# Minibinder design against a Salinisphaera GCN5 N-acetyltransferase

The target is N-acetyltransferase GCN5 from Salinisphaera hydrothermalis, possibly just one domain of the protein.

Target sequence: MPGDQTVSITRVPAAERALIHDLYPTYIEAMSAFVSVPTTADGALRFDPAWQEPHHHPYAIRCGQHLAGFALLRPAAADTGIHDMGQFFVRPEYRRAGVGERAARLCLAAHPGHWQIRVLLNNQPALSFWEHVIAAATGGTYTATQEFDEDLRMQFFRFAC

The site spans helices, strands and loops. It includes a hydrophobic patch (I28, M31, V35, V37), a stretch from T40 to E53, the basic residues R74 and R118, and an acidic run from D149 to D151. The binder has 63 residues and three helices.

Starting binder sequence: MKTEREERKEEKAKLLQEMGEAFVKYGMDEDIADGYIFFLSQMFSLTEVKEIYKAYIKEQEEK

Structure prediction before any mutation:
């Protein structure tokens, strides 16, 4: 089982960003269940500021030596010091093995402080996943509210850890 | 009278239109650009779209 190996996160330097970009088609396919997007849109994420803007932390997620996904952490807003999980993706073959929870916990541990995680309301698996992870990480001390992130309706989880 | 959310939505739409024109200007196929713009509109806030556009333009100017 892929989940039988050590889960790690490793910061991806700009010179190696193709490692993450190569997963974007699979990420877009996963998101297409919840957002009506053409599969040809996979390249849109290549313009993300993860390697150009301060306080962005692009991580590769590995299970043993195998690339299992990515986490593109970002600030929730400029100058607030609040972390946002940004884009978080675990490849389908690793989801049932606990790799996602372990990777998420590593991200939280690497960046202590105040957090915001935003989830599209129709993405029920992600809602369940993040509530589980956050409840465990905080001992149940978090808020979960439905808010507009400008024009997008989302579930906001807010907590400290 | 417009709310703050309505103003941000209008600003985002205008920015996405400008981005689509820039994508095509720098050589992207029009149908591909339309797909990119639609995806960005569904997945990212105005603030995030601004950051993405800044990064895109910087990359084009460095070519």
């Amino acid at each position: 089982m892929p989940g039988d190996q050590t889960v790690s996160i490793t910061r991806v330097p700009a010179a190696e960003r193709a490692l993450i970009h190569d997963l974007y088609p699979t990420y877009i396919e996963a998101m297409s269940a919840f957002v009506s997007v053409p599969t040809t849109a996979d390249g849109a994420l290549r313009f993300d500021p993860a390697w150009q803007e301060p306080h962005h932390h692009p991580y590769a997620i590995r299970c043993g030596q195998h690339l299992a996904g990515f986490a593109l952490l970002r600030p929730a807003a400029a100058d607030t010091g609040i972390h946002d999980m940004g884009q978080f993706f675990v490849r389908p073959e690793y989801r049932r093995a606990g790799v996602g929870e372990r990777a998420a916990r590593l991200c939280l541990a690497a960046h202590p402080g105040h957090w915001q995680i935003r989830v599209l309301l129709n993405n029920q698996p992600a809602l369940s996943f993040w509530e589980h992870v956050i409840a465990a990480a905080t001992g149940g001390t978090y808020t979960a509210t439905q808010e507009f992130d400008e024009d997008l309706r989302m579930q906001f989880f807010r907590f400290a850890c | 009278m417009k709310t703050e959310r309505e103003e941000r939505k209008e600003e985002k739409a205008k920015l996405l239109q400008e981005m689509g024109e820039a994508f095509v200007k720098y050589g992207m196929d029009e149908d591909i650009a339309d797909g990119y713009i639609f995806f960005l509109s569904q997945m990212f806030s105005l603030t995030e779209v601004k950051e993405i556009y800044k990064a895109y333009i910087k990359e084009q100017e460095e070519k």

All structures and outcomes here come from computational prediction and may not match real binding. Each variant is built on, and compared with, the baseline: the best design up to that point.

## Helix 2 and the flanking contacts

L40->P is predicted to be deleterious. Binder L40 has no consistent target contact, yet with proline the model cannot place the binder reliably. Proline lacks a backbone NH and probably distorts helix 2, which carries much of the hydrophobic face.

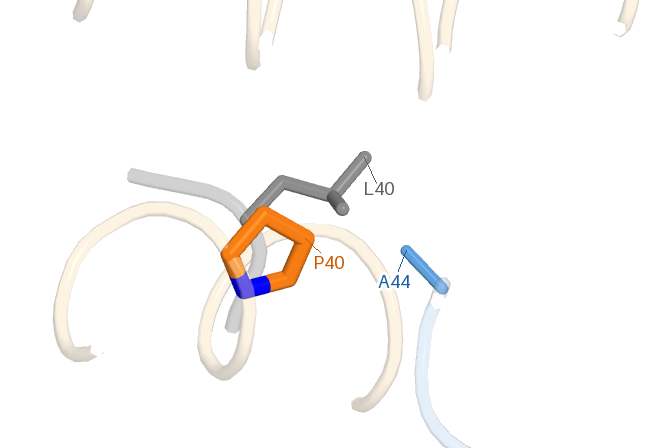
L40->P near target A44, with the old side chain in gray, the new one in orange and target residues in blue. Dashes in these pictures mark polar contacts in a single prediction; a bond that most other predictions lack is treated as absent in the text.

Y36->L + F39->Y + F44->N + E51->Q scores below the baseline, and its binding position is uncertain. In the baseline, binder Y36 lies against target G43, A44 and F47, binder F39 against target I28, V37 and L45, and binder F44 against target L45 and Q87. Binder E51 forms a salt bridge with target R74. Lost aromatic surface, a hydroxyl in a greasy patch or the missing charge could each contribute.

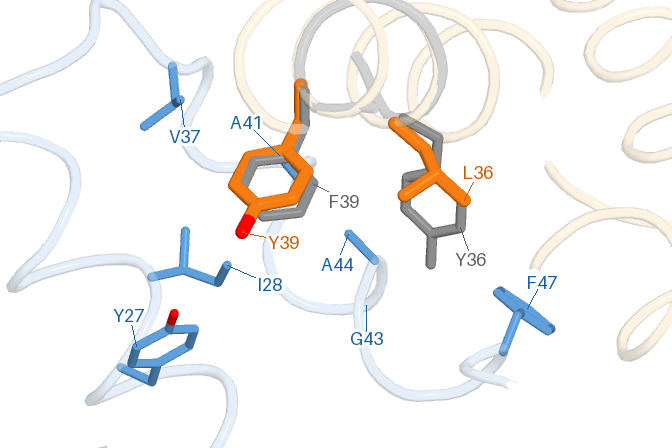
F39->Y and Y36->L, with target I28, V37, G43, A44 and F47.

F38->M is predicted to be neutral. Methionine keeps the phenylalanine's contact with target S36 and also reaches target P38. Elsewhere, binder Q42 picks up target S36, while binder I32 loses target T40. A flexible nonpolar chain seems to serve as well as a ring here.

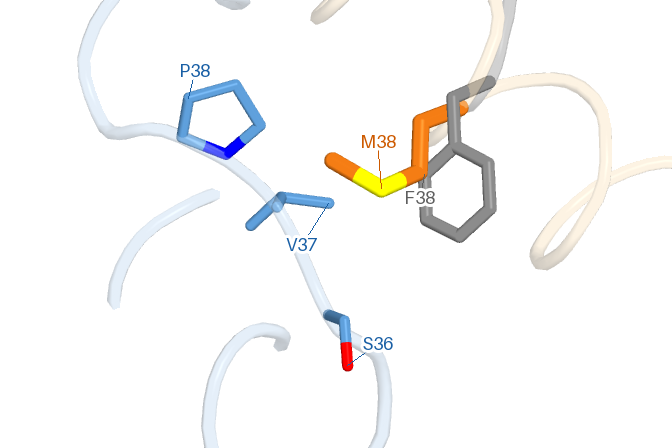
F38->M beside target S36, V37 and P38.

R5->G is expected to give a weaker binder. The arginine in helix 1 rests against target F148, and without it no dependable complex emerges. Glycine removes that contact and also favors helices poorly, so either effect may be responsible.

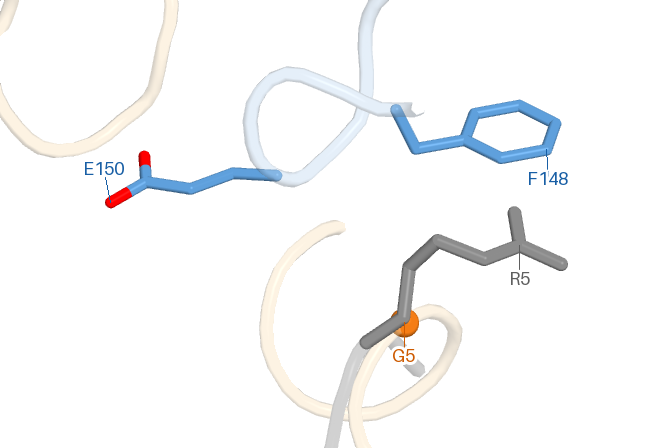
R5->G with target F148 and E150.

F23->Y + F38->E + A55->N + E59->L comes out far behind in the prediction, with no settled placement. In the baseline, binder F23 contacts target F47 and binder F38 contacts target S36, while binder A55 and E59 only graze the region around target F47. Putting a charge at 38 and a poor helix former at 55 are plausible costs, but neither is tested alone.

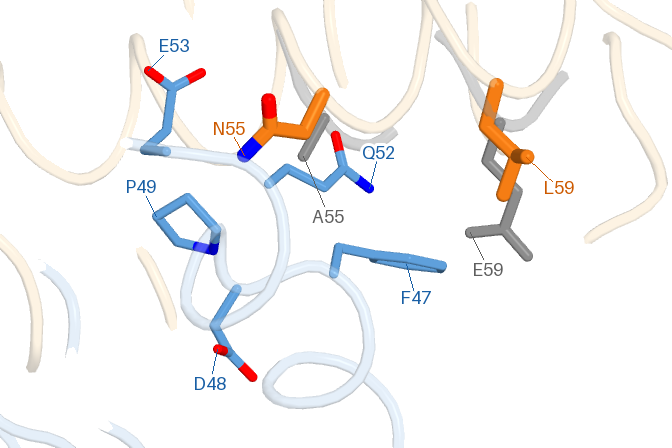
A55->N and E59->L, overlaid on the earlier design's pose, with target F47, D48, P49 and Q52.

Q42->F scores below the baseline. Binder Q42 touches target V35, which might seem to invite a hydrophobic replacement, but the variant's position on the target becomes uncertain. A rigid ring may fit this spot less well than a slender, polar glutamine.

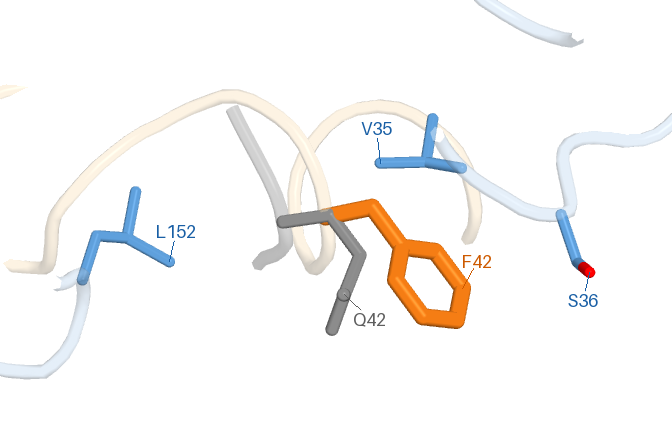
Q42->F near target V35, S36 and L152.

## The binder's 44–45 loop and its surroundings

F39->M + S45->M + E48->Q + A55->E is expected to be a much weaker binder, and the model finds no convincing arrangement. The changes remove binder F39's ring from the hydrophobic patch, binder S45's hydrogen bond to target E150, and binder E48's salt bridges to target R74 and R118. They also put an acid near target D48. The individual costs cannot be separated.

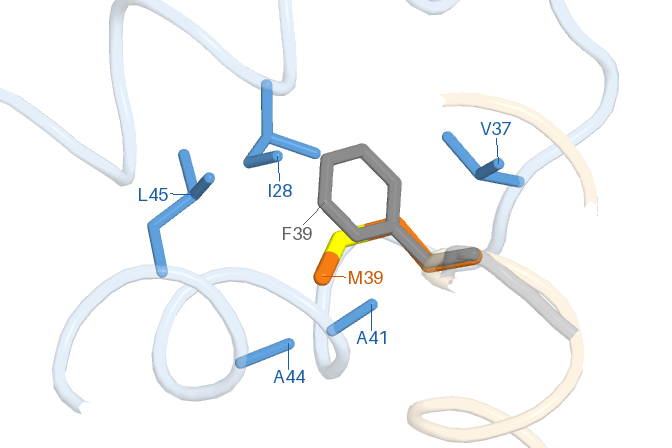
F39->M, overlaid on the earlier design's pose, with target I28, V37 and L45.

R8->K + Y36->E + F44->Y + S45->N scores far above the baseline and replaces it. Binder K8 still touches target E150, though without the arginine's salt bridge. Binder E36 gives up the tyrosine's contacts with target A44 and F47 and hydrogen-bonds to target T40 and the backbone of G43.

In the loop, binder Y44 leaves target L45 but adds a hydrogen bond to target Q87, and binder N45 hydrogen-bonds to target D149, where serine bonded to E150. Binder M43 also reaches target L120. Better-matched polar groups may explain the gain, although no single change can be credited.

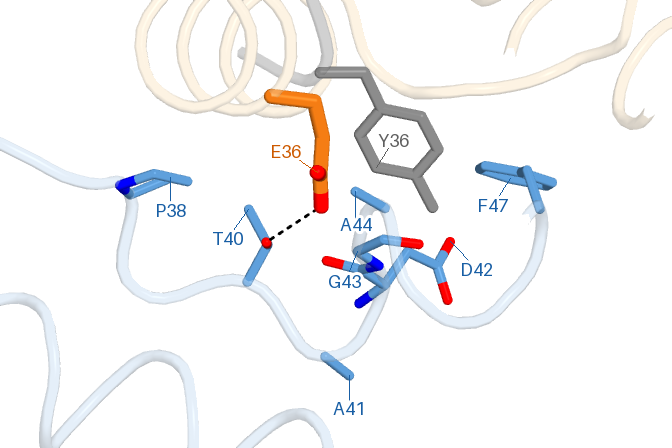
Y36->E with target T40, G43, A44 and F47.

## Helix 3 and the target's charged residues

Y56->W is predicted to be neutral. Either ring lies against target F47, so the larger one appears to add little. Binder E51 loses touch with target P49, and binder E36 moves near the like-charged target D42.

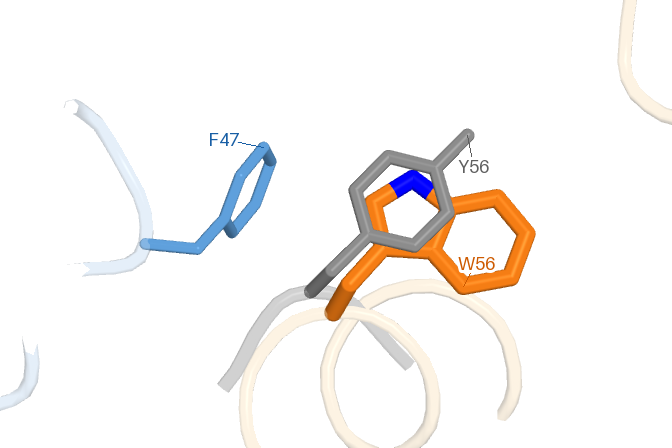
Y56->W beside target F47.

K54->Q comes out level with the baseline. Binder K54 forms a salt bridge with target E53, whereas glutamine has no lasting contact. This lysine pairing seems to contribute little, as is common for exposed ion pairs.

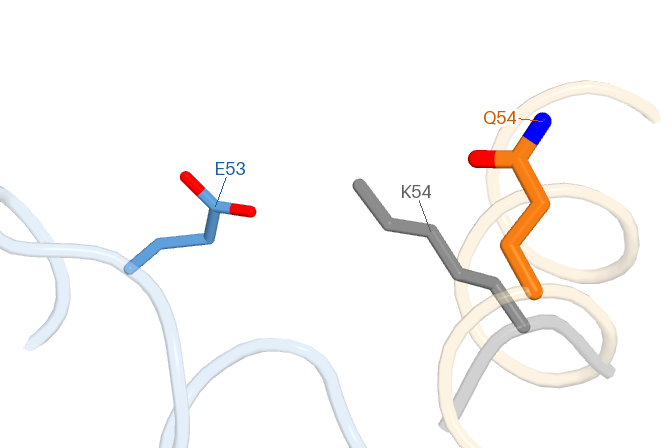
K54->Q with target E53.

E48->L also scores about the same as the baseline. Binder E48 pairs with target R74 and R118 but sits close to the acidic target D149. Leucine drops both the attraction and the repulsion and leans against R74, so the effects may cancel. Binder E51 also loses its bridge to R74, and binder E36 settles against target D42 and A44.

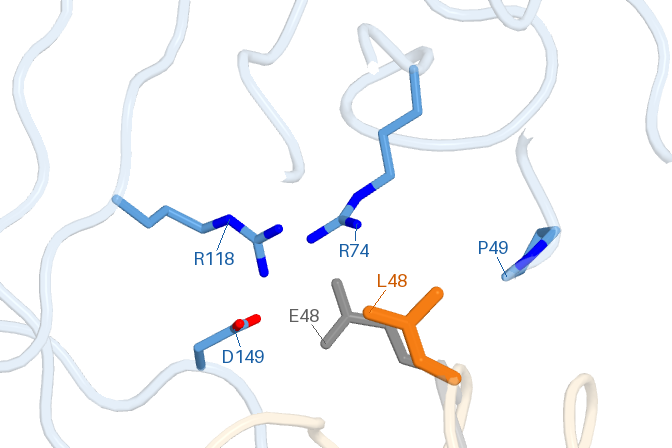
E48->L among target P49, R74, R118 and D149.

## The hydrophobic patch and the acidic run

K8->S + K9->R + E36->V + F39->H is predicted to be strongly deleterious, leaving the binding mode unresolved. In the baseline, binder K8 and K9 touch target E150 and D151, and binder F39 sits among target I28, M31, V35 and V37. Histidine is probably too polar for that patch, and valine cannot make binder E36's hydrogen bonds. Both explanations are plausible, but neither is isolated.

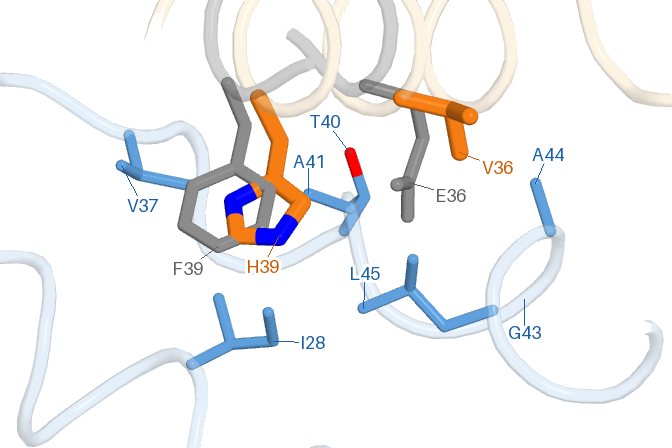
F39->H and E36->V, with target I28, V37, T40 and G43.

I32->V + F38->V + N45->E + L46->F scores far below the baseline and yields no trustworthy complex. Binder I32 and F38 contact target T40 and S36, and valines would offer less reach and less helix stability. Binder N45 bonds to target D149, while the backbone of binder L46 bonds to target E150 and D151. A glutamate facing these acids is a likely source of repulsion, though the other changes may share the cost.

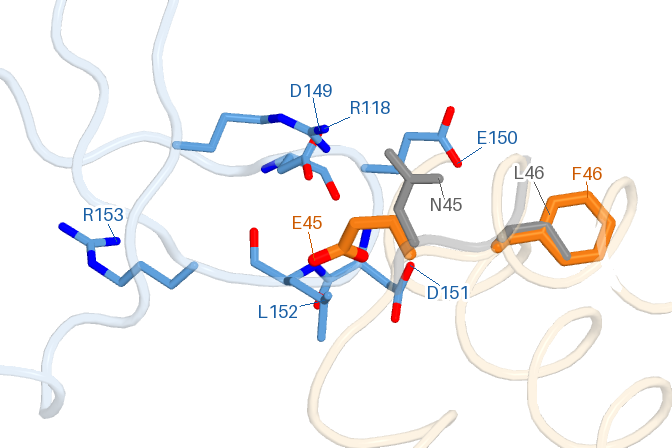
N45->E and L46->F, overlaid on the earlier design's pose, with target D149, E150 and D151.

## The interface rim and helix 3

E62->A is predicted to be neutral. Neither residue holds a contact with the target, consistent with a position near the binder's C-terminus that has little role in recognition.

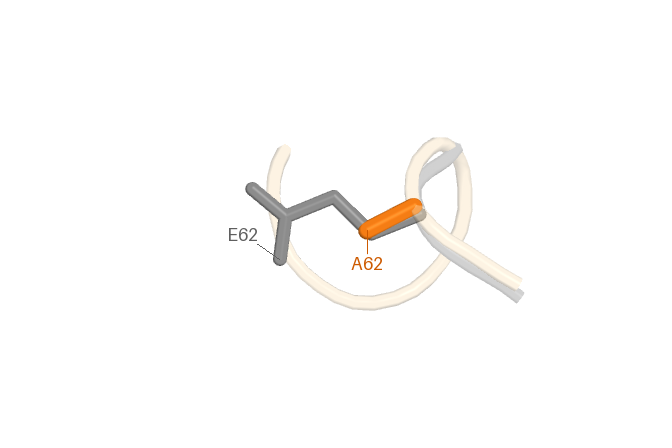
E62->A, with no target residue close enough to draw.

K58->E comes out behind in the prediction. Binder K58 only brushes target Q52, glutamate makes no persistent contact, and binder F38 gains one with target V37. These shifts do not explain the loss. Reversing the charge may be unfavorable near target D48 and E53, or within the binder's own glutamate-rich helix.

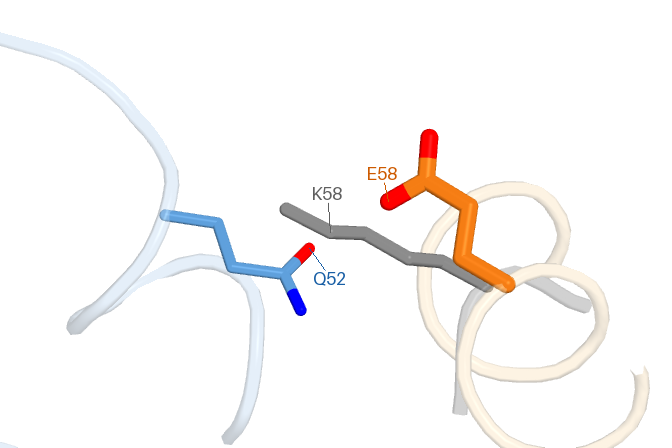
K58->E near target Q52.

D31->E scores above the baseline and is carried forward. Neither acid engages the target consistently. Elsewhere, binder E36 gains contact with target P38 and binder E59 with target F47, while binder M43 loses target L120. The benefit is probably indirect, perhaps because glutamate suits helix 2 better than aspartate does.

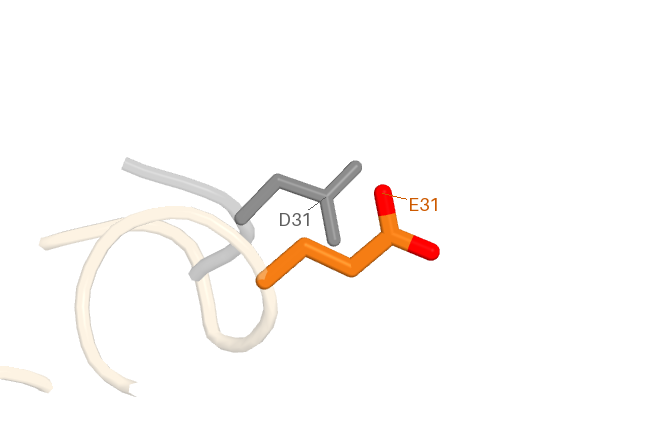
D31->E, with no target residue near enough to show.

Y44->N + E48->L + I52->F + A55->L is expected to bind much more weakly, and its placement is unreliable. In this baseline, binder Y44 hydrogen-bonds to target D48 and touches P49. Binder I52 lies against target F47 and P49, and binder A55 against F47. Since E48->L was neutral alone on an earlier baseline, suspicion falls on the lost tyrosine or on crowding at 52 and 55.

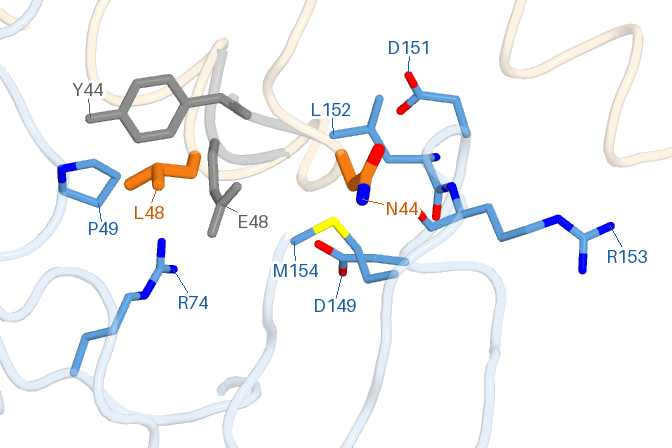
E48->L and Y44->N, overlaid on the earlier design's pose, with target P49, R74 and D149.

K54->R is predicted to be beneficial and becomes the baseline. Binder K54 no longer has a stable contact at this stage, and arginine restores the salt bridge to target E53. Binder K8 also gains a bridge to target E150, and binder R5 reaches target E150 and D151. In exchange, binder F39 loses target L45, binder L40 loses target A44, and binder L46 loses its backbone bond to D151. Because removing the lysine's bridge was neutral earlier, the gain may reflect arginine's longer reach and broader hydrogen bonding, or these wider adjustments, more than charge alone.

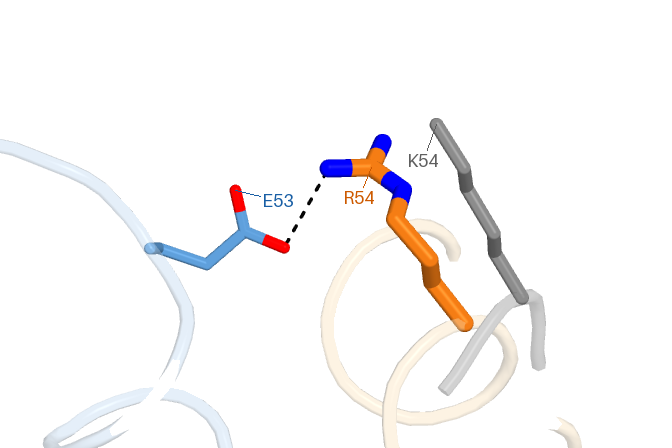
K54->R with target E53.

## The resulting complex

The best design carries R8->K + D31->E + Y36->E + F44->Y + S45->N + K54->R. It scores far above the starting design, and its interface is predicted with confidence.

Final binder sequence: MKTEREEKKEEKAKLLQEMGEAFVKYGMDEEIADGEIFFLSQMYNLTEVKEIYRAYIKEQEEK

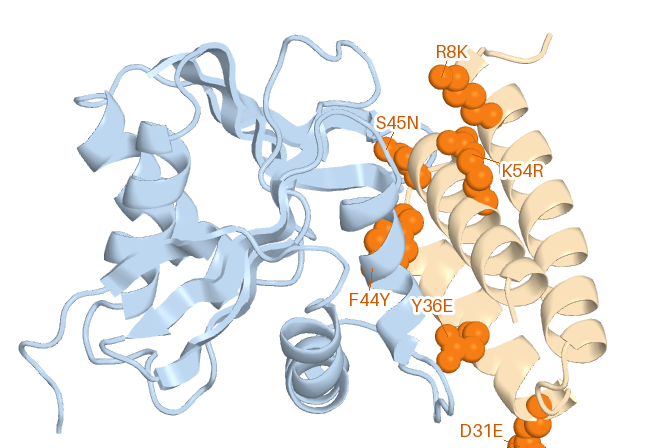
The whole final complex, with the target in pale blue, the binder in pale orange and side chains that differ from the start as orange spheres.

## What the target wants from a binder

The predictions favor hydrophobic side chains at binder 39 and 43, where phenylalanine and methionine cover target I28, M31, V35 and V37. Every variant replacing F39 falls behind, although each carries other changes too. Binder 38 accepts phenylalanine or methionine. Binder 42 does better with glutamine, which in the final model bonds to the backbone of target S36, than with phenylalanine.

At the target's acidic run, the favored design offers positive charges and hydrogen-bond donors. Binder R5, K8, K9 and K12 line target F148, E150 and D151, binder N45 bonds to target D149, and binder L46 and T47 hold target E150 through their backbones.

Binder E36 and Y44 belong to the most beneficial combination, but their modelled partners shift. E36 ends up paired with target R46, and Y44 has no listed role in the final interface. On helix 3, arginine is favored at 54, opposite target E53. Binder E48 and E51 meet target R74, though leucine is tolerated at 48, as are tryptophan at 56 and alanine at 62. Away from the contacts, glutamate is preferred to aspartate at 31.

The predictions argue against proline at binder 40, glycine at 5, phenylalanine at 42 and glutamate at 58. With less certainty, they also discourage polar residues at 39, an acid at 45, asparagine at 44 and added bulk at 52 and 55.